Side-chain swaps in an antibody against ParE

A phenylalanine sits near the start of a helix, one turn ahead of two neighbouring arginines, on our target: the plasmid stabilization system protein ParE from Pseudomonadota. The binder is an antibody Fv. All structures here are modelled, so read every effect on binding as a prediction.

The target sequence is: MKVRYSPEAIADLRRVVDFVEAENPFAARRIALDLQEGVDRLKRFPKIGLPVLKAPDPELIRDLYIGRYTARYLIADETIYILRIWHNKENEKNF

The starting design is: VH: QVQLVQSGAEVKKPGASVKVSCKASGYNLKDLEIHWVRQAPGQGLEWMGWIDLEDGETNYAQKVQGRVTMTADTSTSTAYMDLRSLRSDDTAVYYCAMFGADKDDAVWGQGTTVTVSS VL: DIVMTQTPLSLSVTPGQPASISCKSSQSFDEFAIYKQLYWYLQKPGQPPQLLIYEASNRFSGVPDRFSGSGSGTDFTLKISRVEAEDVGIYYCMQYHRRPFTFGQGTKVEIK

Numbering runs sequentially along each chain. Binder residues carry VH or VL, and all others belong to ParE. We compare each mutant with the reference, the best design so far.

We begin with VH K30→T/VH A101→P, which is predicted to be damaging. The lysine has no steady target contact, but the alanine, in CDR-H3, lies against P25 and R29 and hydrogen-bonds to R29 through its backbone. Proline may disturb that arrangement, though the mutant cannot be placed reliably and neither swap is isolated.

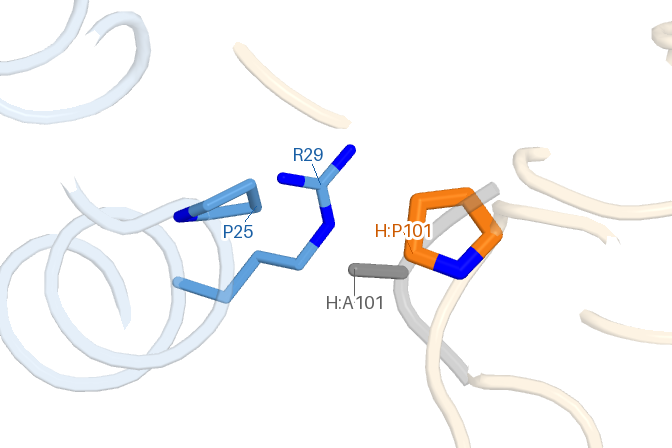
VH A101→P is shown with P25 and R29, the old side chain in gray, the new in orange and target residues in blue. Each close-up shows one of several predicted models, with close polar atoms joined by dashes; the discussion ignores those that don't recur across predictions.

VL Y35→N/VL Y96→D is predicted to be severely damaging. VL Y35, in CDR-L1, covers V17, R29 and A32 and hydrogen-bonds to E21, while VL Y96, in CDR-L3, only grazes L33. No dependable pose emerges, but a short asparagine seems unlikely to fill the CDR-L1 ring's place.

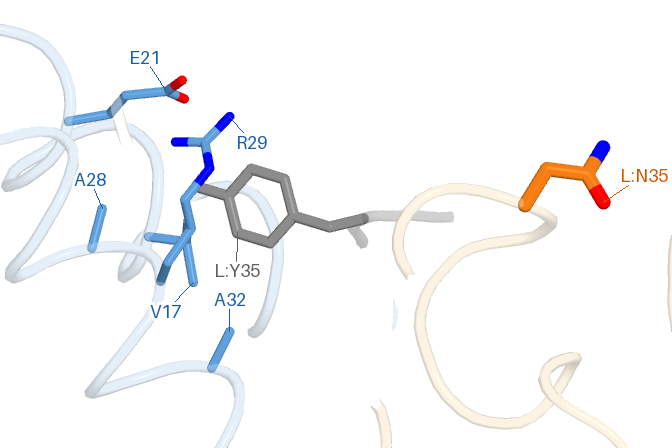
VL Y35→N is overlaid on the earlier pose, beside V17, E21, A28, R29 and A32.

For VH D105→E/VL R98→P, the prediction is damaging. The CDR-H3 aspartate rests against F26, and the CDR-L3 arginine lies along E37 and pairs with D40, albeit near the positive K43. Proline cannot form that salt bridge, but with two swaps and an uncertain pose, the cause stays open.

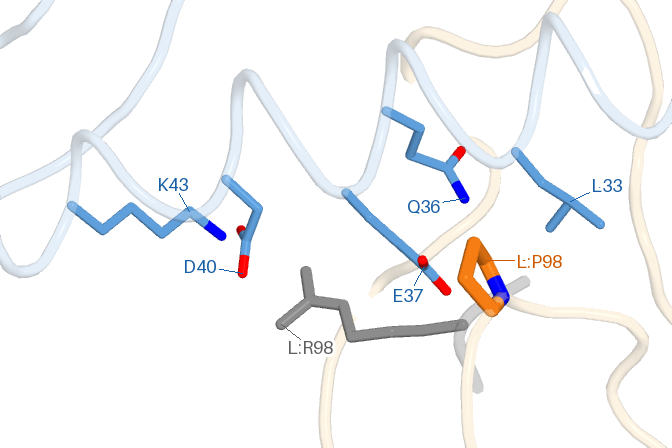
VL R98→P is overlaid on the earlier pose, near E37, D40 and K43.

VH A101→D/VL Y96→N is predicted to be tolerated, leaving things about level, so the reference stays. The aspartate trades alanine's packing and backbone hydrogen bond for a salt bridge to R29, plausibly an even exchange. The asparagine, like the tyrosine before it, just brushes L33.

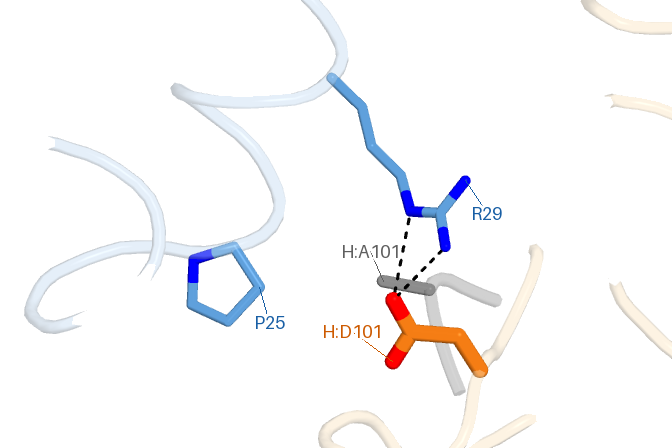
VH A101→D appears with P25 and R29.

On its own, VL R99→N is predicted to be severely damaging. This CDR-L3 arginine lies against L33 and E37, forms salt bridges with D34 and E37, and adds a backbone hydrogen bond to E37. The mutant has no trustworthy pose. Asparagine presumably lacks the reach and charge that this acidic patch calls for.

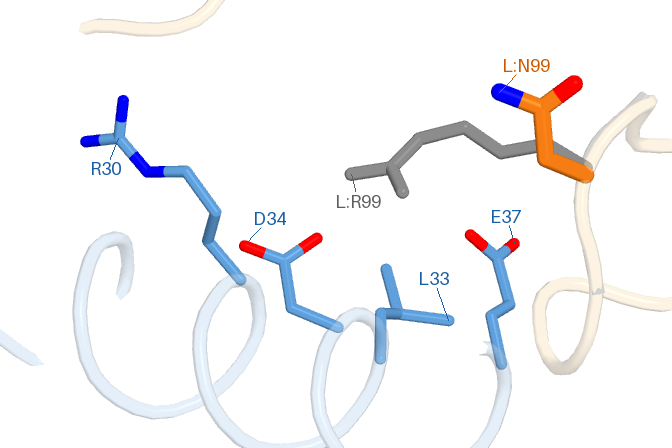
VL R99→N is overlaid on the earlier pose, with R30, L33, D34 and E37.

Next, VH D52→L is predicted to be advantageous. In CDR-H2, a salt bridge to R30 gives way to leucine packing against the same residue, and VH E57 loses its bridge to R30 too. Why might that help? Arginine has a hydrocarbon stem as well as a charged tip, and with VH E33 already supplying a countercharge, nonpolar cover may be worth more than another acid. This mutant becomes the reference.

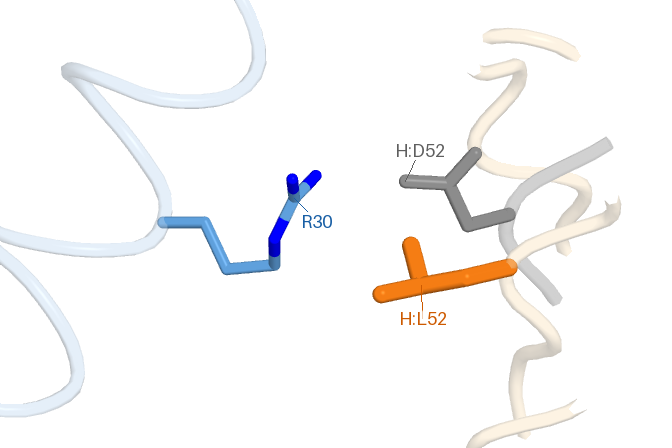
VH D52→L is shown next to R30.

With VH D105→W/VL R99→V, the predicted effect is severely damaging. A bulky ring replaces the aspartate beside F26, and valine cannot make the arginine's salt bridges to D34 and E37. The latter echoes the asparagine result, but the complex is too uncertain to inspect, and the tryptophan may contribute.

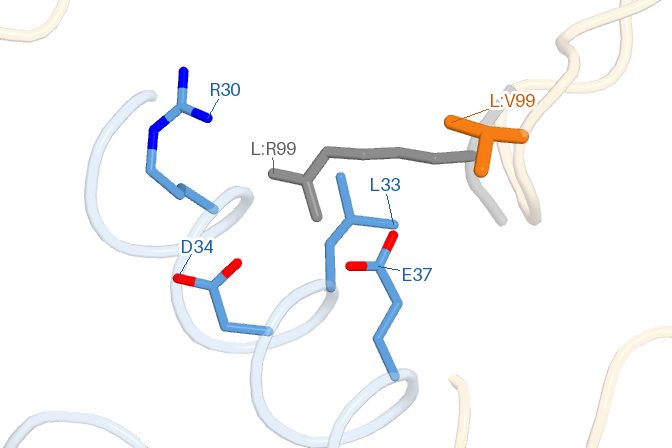
VL R99→V is drawn with R30, L33, D34 and E37.

VL F32→H/VL Y35→L, both in CDR-L1, is predicted to be strongly damaging. The phenylalanine touches Y5 and Q36 in this reference, and histidine still finds partners in Y5 and I10. Leucine, however, only skims V17 and R29, giving up the tyrosine's broad packing and its hydrogen bond to E21. That looks like the greater loss, though the swaps are not separated.

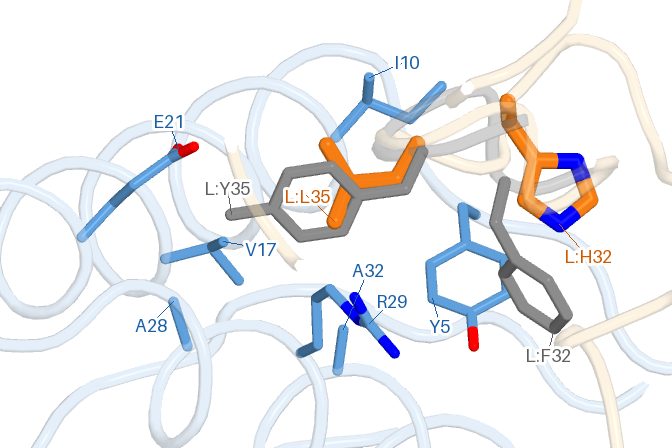
VL F32→H/VL Y35→L appears with Y5, I10, V17, E21 and R29.

The swap VL R99→K is predicted to be damaging. Lysine keeps the salt bridges, the backbone hydrogen bond and the L33 contact, but loses packing against E37, and neighbouring VL R98 now sits near the like-charged K43. Charge seems to do part of the job, with arginine's longer, flat-ended shape supplying the rest.

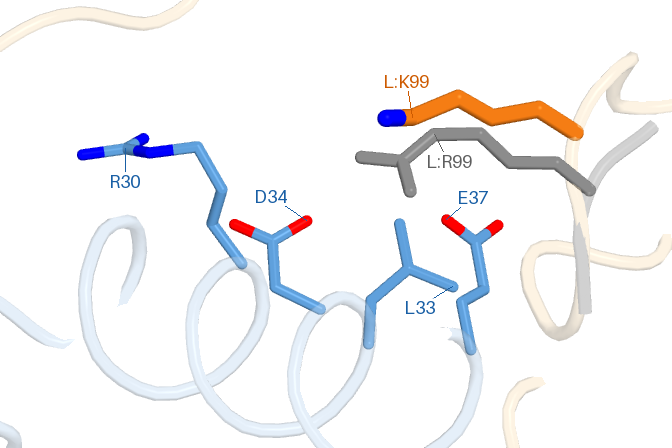
VL R99→K is shown among R30, L33, D34 and E37.

For VL F32→N/VL Y35→N, the prediction is severely damaging. Small amides replace the ring that meets Y5 and Q36 and the ring that spans V17, E21, A28, R29 and A32. Lost packing is a reasonable explanation, although there is no reliable pose to confirm it.

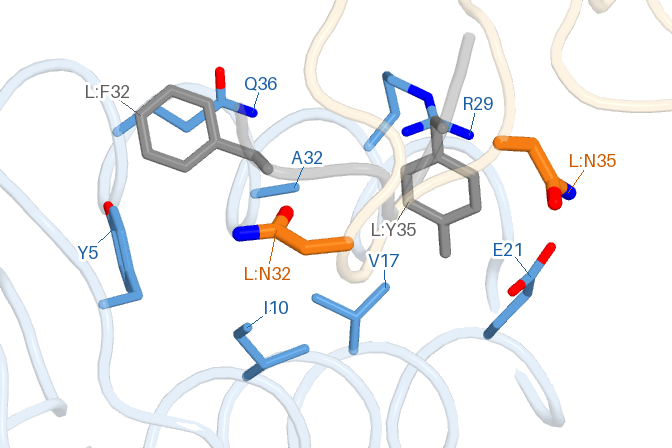
VL F32→N/VL Y35→N is drawn with Y5, V17, E21, R29, A32 and Q36.

VH D102→T/VL F32→W is predicted to be advantageous. In CDR-H3, threonine settles against P25, which aspartate hardly reaches, and its methyl group may suit the nonpolar proline ring. Tryptophan keeps Y5 and Q36 and extends to I10 and L13. Either swap could be responsible, and both enter the reference.

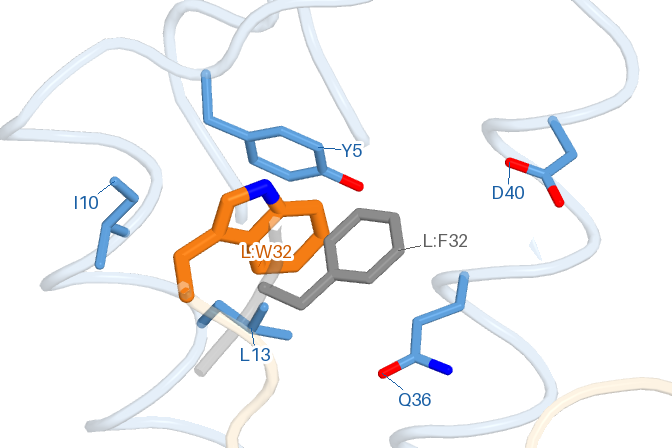
VL F32→W appears with Y5, I10, L13, Q36 and D40.

Now take VL W32→F/VL Y96→L, also predicted to be advantageous. The restored phenylalanine retains only I10 from the tryptophan's partners. Leucine lightly touches L33, where tyrosine brushes both R30 and L33. These contacts do not explain the gain, but the tryptophan is evidently dispensable in this combination. We carry both swaps forward.

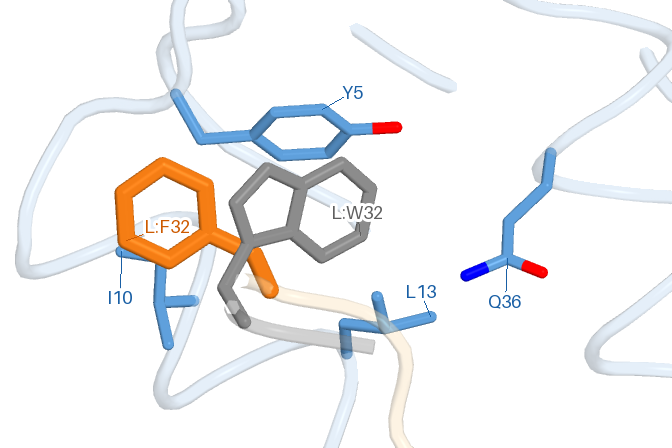
VL W32→F is shown with Y5, I10, L13 and Q36.

VL Y35→R is predicted to be damaging. Arginine forms a salt bridge with E21 but surrenders the tyrosine's packing, and R29 shifts its contacts from VH A101 to VH E33 and VH G100. Because this swap stands alone, it suggests that matching the charge of E21 cannot make up for the ring.

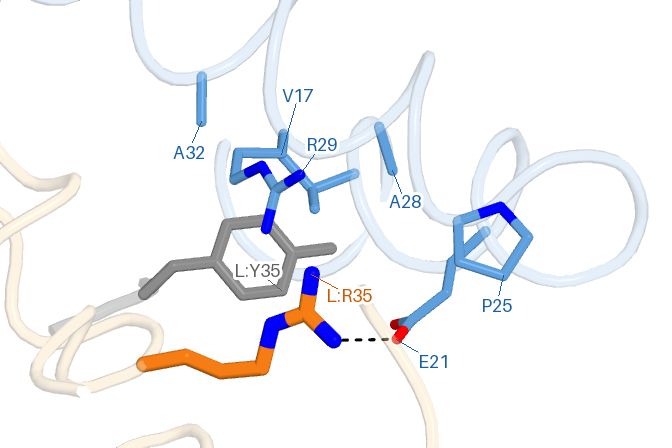
VL Y35→R is drawn among V17, E21, A28, R29 and A32.

The predicted effect of VH G100→M/VL Q37→E is damaging. The CDR-H3 glycine scarcely meets F26, whereas methionine presses against R29 and R30. Meanwhile VH W50 loses R30, and VH A101 loses P25 and F26, so the added bulk may displace useful neighbours. The CDR-L1 swap leaves a marginal R29 contact unchanged, but its new charge could also matter.

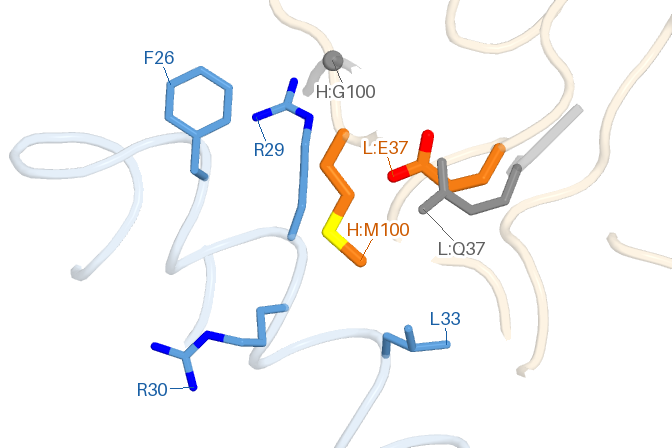
VH G100→M/VL Q37→E is shown with F26, R29, R30 and L33, the old binder overlaid on the new pose.

By itself, VH A101→P is predicted to be damaging. Proline still touches R29 but loses P25, F26 and the backbone hydrogen bond, and VH T102 also leaves P25. Its rigid ring probably reshapes the loop and, unlike the aspartate we saw here, offers no salt bridge in return.

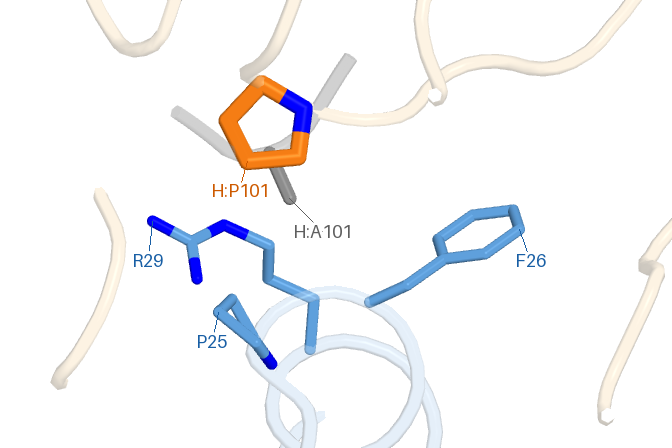
VH A101→P appears beside P25, F26 and R29.

Together, VL Y35→R/VL R99→K are predicted to be damaging, as each is alone. The new arginine pairs with D18 and E21, but the ring's packing is gone, and lysine keeps only a salt bridge to E37. R29 also loses VH A101 and VL E55 as partners. Again, charge pairing appears a poor substitute for close fit.

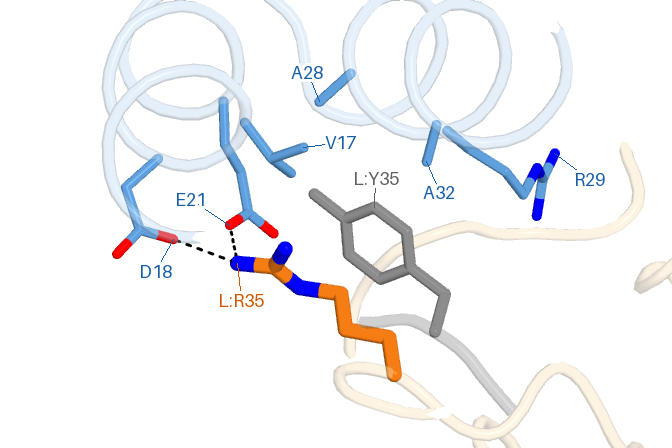
VL Y35→R is shown with V17, D18, E21, A28, R29 and A32.

The best design overall is therefore the starting antibody with VH D52→L/VH D102→T/VL Y96→L, and it is predicted to be far better than the start. Its sequence is: VH: QVQLVQSGAEVKKPGASVKVSCKASGYNLKDLEIHWVRQAPGQGLEWMGWILLEDGETNYAQKVQGRVTMTADTSTSTAYMDLRSLRSDDTAVYYCAMFGATKDDAVWGQGTTVTVSS VL: DIVMTQTPLSLSVTPGQPASISCKSSQSFDEFAIYKQLYWYLQKPGQPPQLLIYEASNRFSGVPDRFSGSGSGTDFTLKISRVEAEDVGIYYCMQLHRRPFTFGQGTKVEIK

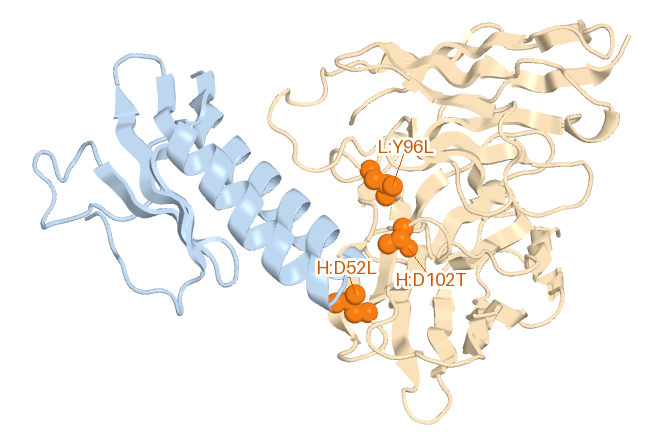
The whole final complex shows ParE in pale blue, the binder in pale orange and the side chains that differ from the start as orange spheres.

So what does ParE want from a binder? In the light chain, the predictions favor tyrosine at VL 35, with its ring against V17, A28, R29 and A32 and a hydrogen bond to E21. They favor arginine at VL 99 for L33, D34 and E37. With less direct evidence, they also support arginine at VL 98 facing D40, a hydrophobic aromatic at VL 32 near I10, and leucine at VL 96.

In the heavy chain, they favor packing around R30 from VH W50 and VH L52, with VH E33 providing the countercharge, as VL E55 does for R29. CDR-H3 does best lying close to P25, F26 and R29, with small residues at VH 100 to 102: glycine, alanine and threonine. The predictions argue against proline at VH 101, possibly against bulk at VH 100, and above all against giving up the tyrosine at VL 35 or the arginine at VL 99, even for a side chain that can make a salt bridge.